# Nanobody variants against a bacterial D-alanyl-D-alanine carboxypeptidase

The nanobody covers a patch of bacterial D-alanyl-D-alanine carboxypeptidase where two strands and their connecting loop lie beside the end of a helix. This surface mixes hydrophobic side chains with glutamates, a glutamine and exposed backbone.

Target sequence: MTLAQALQNSSAPPDILATQTLIELEFWNFSGEIQSGFLVAHRELETEIRAIFADVLVAQFPIFQMLPVSEFRWSDGVSMAQNNTSAFNYRRKVGKTALSYHATGRAIDINPRQNPYICGDLVLPPGAFYNSETPGTLTENGAVVRAFESRGWVWGGRWQQIQDFHHFEKPAG

Starting nanobody sequence: QLQLVESGGGLVQAGGSMRLSCAASRNIRRYLIGWHRQAPGKQRELVAKIAGSVTVYADSVKGRFTISRDNTKNTVYLQMNSLKVEDTAVYYCAANRKILEYEYWGQGTQVTVSS

Numbering is sequential along each chain and follows no antibody scheme. In the starting design, CDR1 reaches target Glu33, CDR2 meets target Glu26 and the helix at Ala54, Leu57 and Val58, and CDR3 touches target Ser31, Gly32 and Gln60.

All structures and binding outcomes here are computed predictions, not laboratory measurements. Each mutant is made from and compared with the parent, the best design up to that point.

## A51V and I99L

Ala51 in CDR2 rests against target Leu57, while Ile99 in CDR3 only grazes the target's Asn29 to Gly32 stretch, Pro62 and Pro135. With valine and leucine in their places, the modelled interaction gets stronger, and this mutant becomes the parent.

Val51 contacts target Trp28 and Val58 as well as Leu57, and Leu99 settles against target Phe30 and Pro135. Both probably fit their hydrophobic surroundings more closely, but because they change together, neither can take the credit alone.

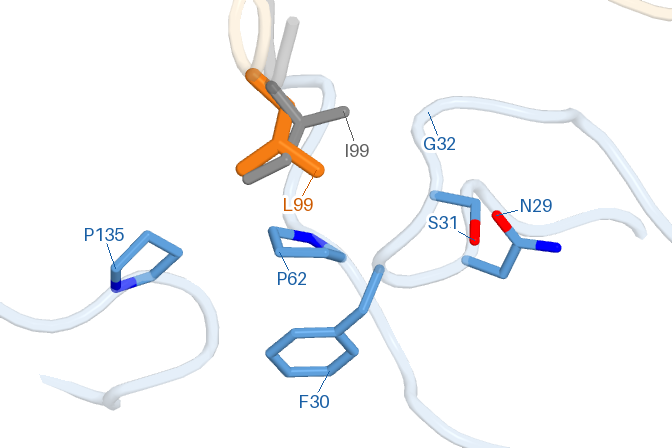
I99L near target Phe30, Pro62 and Pro135, with the old side chain in gray, the new one in orange and target residues in blue. In every panel, a dashed line is a polar contact in that particular model; the text follows the consensus of the predictions, so the two can differ.

## N96P

Proline replaces Asn96, a CDR3 residue that hydrogen-bonds to target Gln60. The modelled interaction becomes much weaker, and the parent stays.

Pro96 hardly reaches Gln60, and binder Arg97 loses its contacts with target Trp28, Gly32 and Glu33. Proline lacks the side-chain amide and restricts the backbone, so it probably unsettles the loop as well as removing a bond.

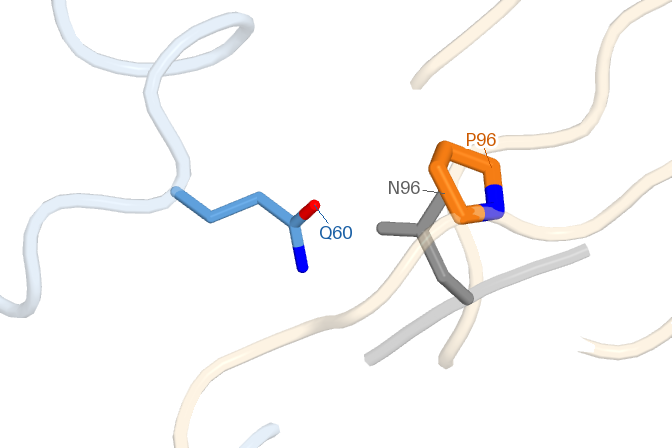
N96P beside target Gln60.

## L100V

This change shortens Leu100 in CDR3, which only brushes target Ser31. The result is a weaker modelled interaction, so leucine is kept.

Val100 makes no lasting target contact, and the salt bridge from binder Arg97 to target Glu33 disappears. The effect may be indirect, with the β-branched valine favoring a different loop shape.

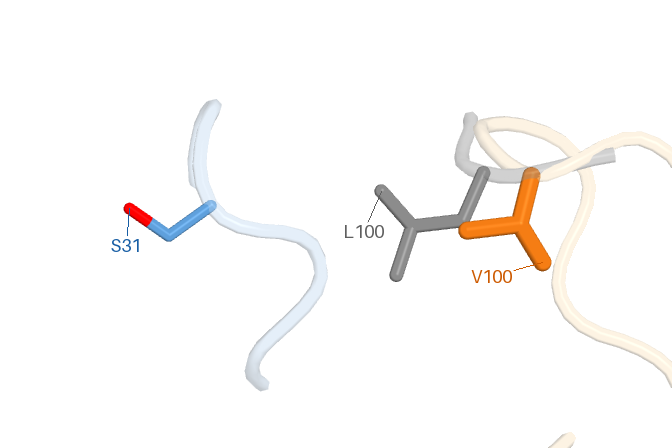
L100V with target Ser31.

## L99D

Binder Leu99, which lies against target Phe30 and Pro135, becomes aspartate. The modelled interaction weakens, and the change is dropped.

Asp99 has only a glancing contact with target Gln60, while binder Arg97 lets go of target Trp28, Gly32 and Glu33. A short, charged side chain is probably a poor partner for the nonpolar rings that leucine covers.

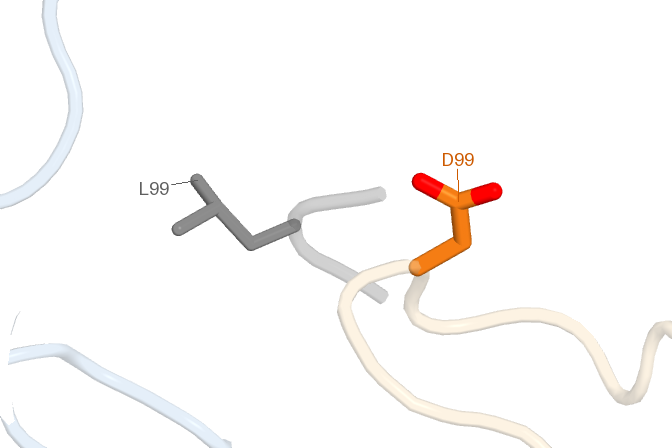
L99D with the old binder laid onto the new pose and no target residue close enough to draw.

## R30K

Arg30 in CDR1 leans on target Glu33 and forms a salt bridge with it. Substituting lysine leaves the modelled interaction about as strong as before, and the parent keeps arginine.

Lys30 reproduces both the packing and the salt bridge, which suggests that these long, positive side chains are interchangeable here.

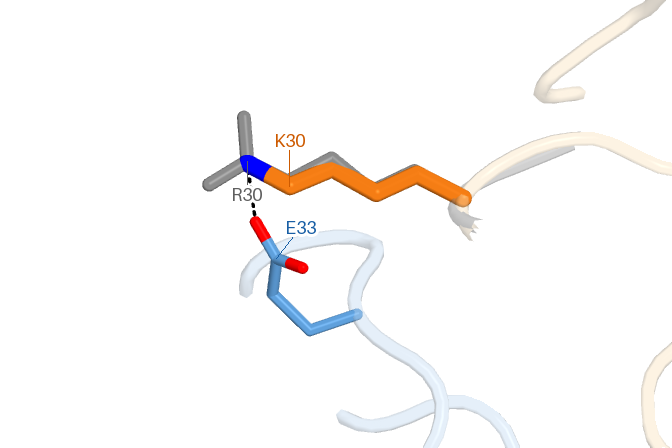
R30K next to target Glu33.

## N96T

Threonine takes the place of binder Asn96, the hydrogen-bond partner of target Gln60. This mutant has a far weaker modelled interaction and is set aside.

Thr96 only skims Gln60. Binder Lys98 loses its backbone bond to that glutamine, and binder Arg97 loses its hold on target Trp28 and Glu33. Since proline and the polar threonine both fall short, the position appears to depend on the reach and geometry of asparagine's amide.

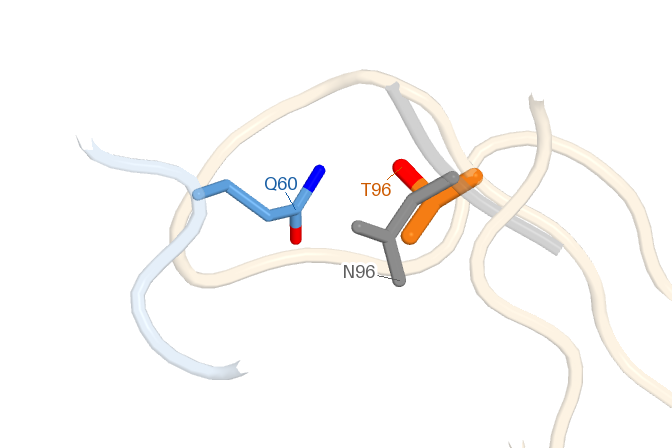
N96T beside target Gln60.

## R97Y

Arg97 in CDR3, here changed to tyrosine, packs against target Trp28, hydrogen-bonds to the Gly32 backbone and pairs with the charge of Glu33. The modelled interaction weakens sharply, so the parent stands.

Tyr97 makes only faint contact with target Ser31, Gly32 and Gln60, and the bonds from binder Asn96 and Lys98 to Gln60 are lost. The rigid ring may be hard to accommodate without shifting these neighbors.

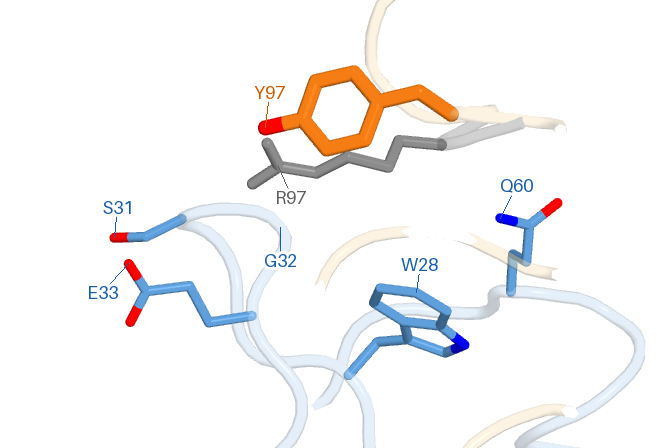
R97Y among target Trp28, Ser31, Gly32, Glu33 and Gln60.

## R97D

Aspartate reverses the charge of binder Arg97, which touches target Trp28, Gly32 and Glu33. The modelled interaction gets weaker, and arginine stays.

Asp97 has no stable target contact. Binder Asn96 and Lys98 again lose their bonds to target Gln60, and binder Leu99 leaves target Phe30. Repulsion from Glu33 could be displacing the loop.

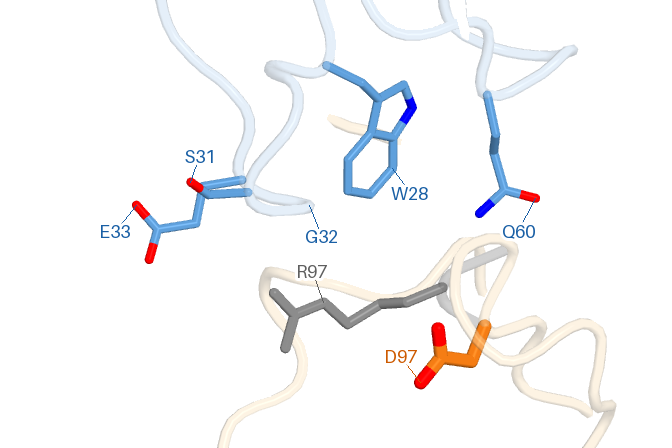
R97D with target Trp28, Ser31, Gly32, Glu33 and Gln60.

## L99K

Lysine replaces binder Leu99 at its contact with target Phe30 and Pro135. A much weaker modelled interaction follows, and the parent is retained.

Lys99 merely grazes target Gln60. Binder Lys98 loses its packing and backbone bond there, and binder Arg97 loses its bond to target Gly32. With either charge unfavorable, position 99 most likely needs a hydrophobic side chain.

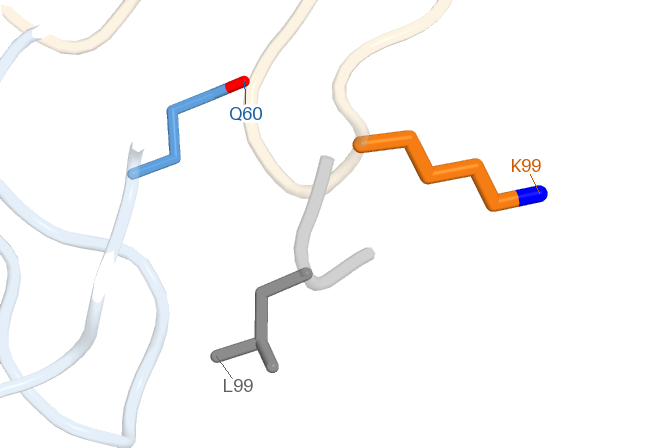
L99K near target Gln60, with the old binder laid onto the new pose.

## G52A and R97Y

Gly52 in CDR2, in light contact with target Glu26, Ile34 and Leu57, becomes alanine. Tyrosine also replaces binder Arg97, the partner of target Trp28, Gly32 and Glu33. Together they make the modelled interaction much weaker, and neither is carried forward.

Ala52 presses against Glu26 and Ile34, while Tyr97 contacts Gly32 and bonds to its backbone. Binder Asn96 now bonds to target Gln60 through its backbone instead of its side chain, and binder Leu99 comes off target Phe30. R97Y alone causes a large predicted loss, so the effect of G52A is unclear.

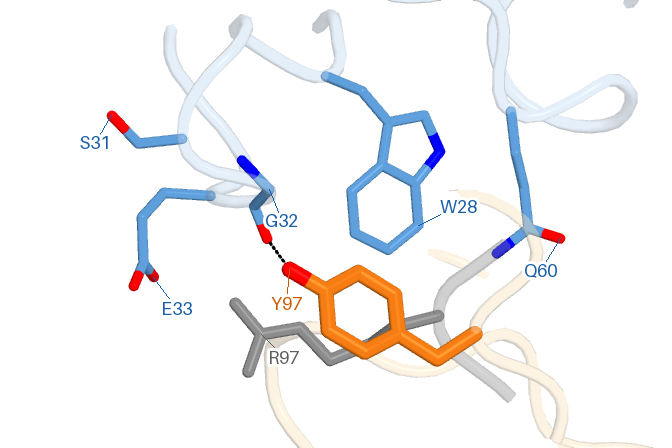
The R97Y change of this pair, with target Trp28, Ser31, Gly32, Glu33 and Gln60.

## V51A and V54A

Two CDR2 valines are trimmed to alanine: Val51, which touches target Trp28, Leu57 and Val58, and Val54, which touches target Ala54 and Leu57. The modelled interaction is far weaker, so both valines remain.

Binder Ala51 retains only Leu57, whereas binder Ala54 keeps the same partners as valine. In CDR3, Arg97 parts from target Trp28 and Glu33, and Leu99 from target Phe30. Hydrophobic bulk in CDR2 seems to help seat CDR3 too, although the two changes cannot be separated.

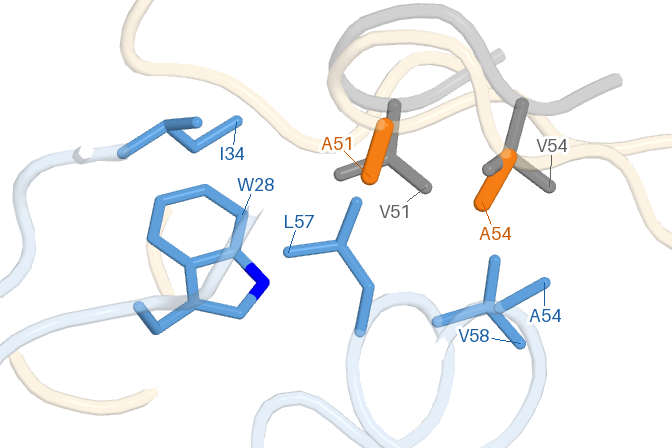
V51A and V54A with target Trp28, Ile34, Ala54, Leu57 and Val58.

## G52N

Binder Gly52, which sits just within reach of target Glu26, Ile34 and Leu57, becomes asparagine. This weakens the modelled interaction, and glycine is kept.

Asn52 hydrogen-bonds to Glu26, and binder Val54 gains contact with target Val58. However, binder Ser53 loses its side-chain and backbone bonds to Glu26, so the new bond apparently displaces a better arrangement.

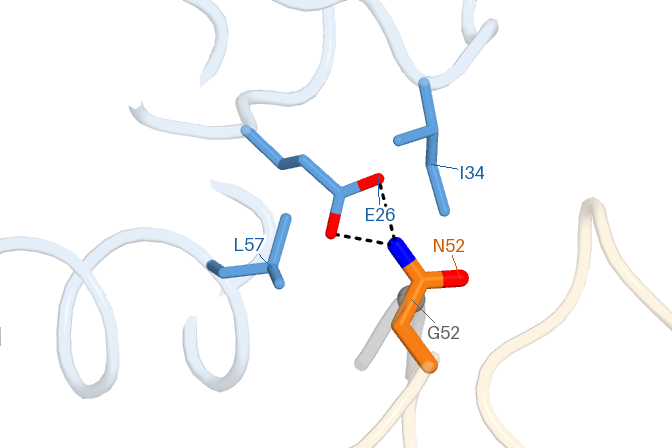
G52N near target Glu26, Ile34 and Leu57.

## Y102E

Tyr102 in CDR3 has no persistent contact with the target and is changed to glutamate. The modelled interaction strengthens, making this mutant the new parent.

Glu102 makes no persistent contact either, so the contacts do not explain the gain.

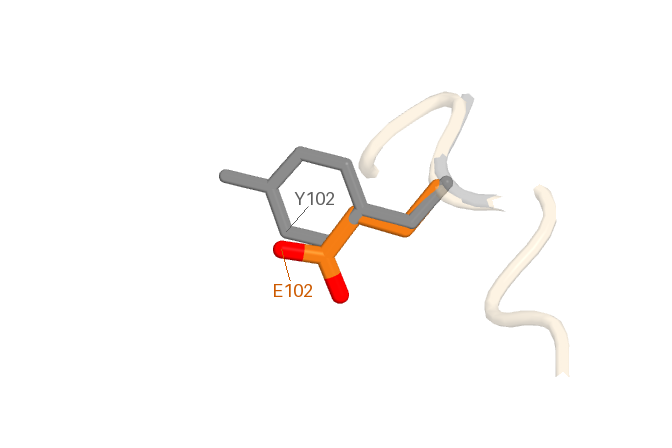
Y102E, with no target residue near enough to draw.

## R30N

Asparagine replaces binder Arg30, which packs against target Glu33 and forms a salt bridge with it. The modelled interaction gets stronger, and the change joins the parent.

Asn30 still lies against Glu33 and adds a hydrogen bond to the backbone of target Ile34. Neither it nor binder Arg97 now forms a salt bridge with Glu33. A short amide bonded to the strand may be worth more than the flexible charge pair that arginine or lysine offers.

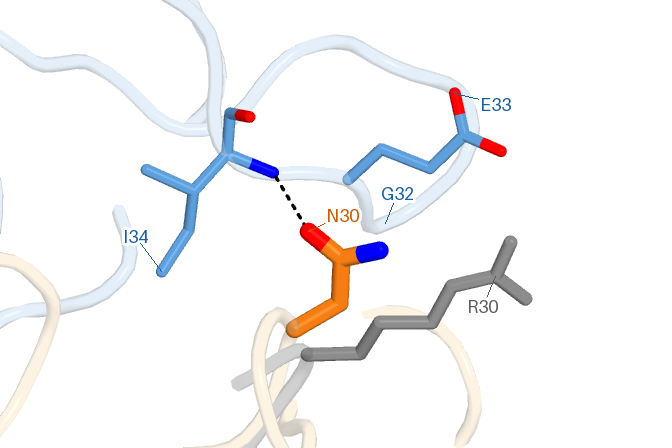
R30N alongside target Gly32, Glu33 and Ile34.

## R97S

In the current parent, Arg97 touches target Trp28 and bonds to the backbone of target Gly32. With serine there, the modelled interaction is essentially unchanged, and the parent stays as it is.

Ser97 only brushes target Gln60, while binder Leu99 gains contact with Gly32. Unlike tyrosine and aspartate, serine leaves the neighboring bonds to Gln60 intact. Those bonds may matter more than arginine's own contacts, although this parent also differs by Y102E and R30N.

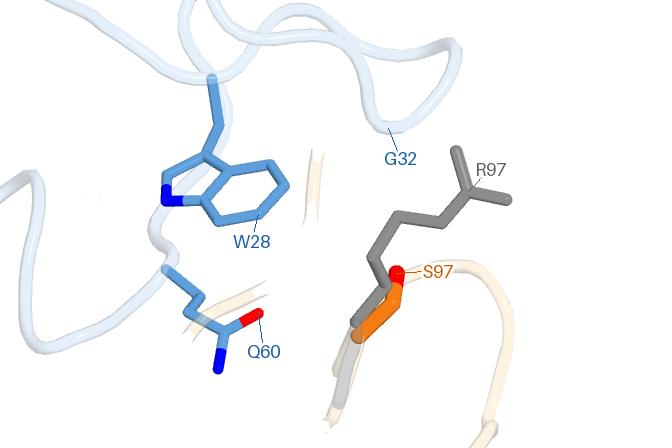
R97S with target Trp28, Gly32 and Gln60.

## R30N, A51V, I99L and Y102E together

The best design carries these four changes. Its modelled interaction is much stronger than that of the starting design, and its interface is predicted with confidence.

Final nanobody sequence: QLQLVESGGGLVQAGGSMRLSCAASRNIRNYLIGWHRQAPGKQRELVAKIVGSVTVYADSVKGRFTISRDNTKNTVYLQMNSLKVEDTAVYYCAANRKLLEEEYWGQGTQVTVSS

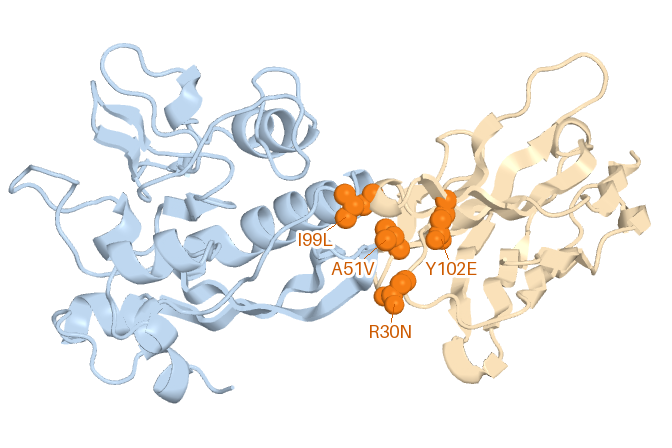
The whole final complex, with the target in pale blue, the binder in pale orange and the side chains that differ from the start as orange spheres.

## What the predictions favor

The predictions favor a binder that covers two hydrophobic areas with aliphatic side chains. Binder Val51 and Val54 lie over target Trp28 and the helix face of Ala54, Leu57 and Val58. Binder Leu99 meets target Phe30, Pro62 and Pro135.

Around these, they favor well-placed hydrogen bonds. Binder Asn96 and the Lys98 backbone hold target Gln60, with binder Leu32 packed alongside. Binder Ser53, next to a glycine at 52, engages target Glu26, and a neutral Asn30 on the binder reaches the backbone of target Ile34. A salt bridge to target Glu33 appears dispensable, and in the final background binder position 97 accepts arginine or serine. Leucine at binder position 100 and glutamate at 102 are preferred despite little or no direct contact.

In the binder, the predictions argue against a charge at 99, proline or threonine at 96, tyrosine or aspartate at 97, valine at 100, asparagine at 52, and shrinking 51 and 54 together. Each of these also costs contacts made by other binder residues.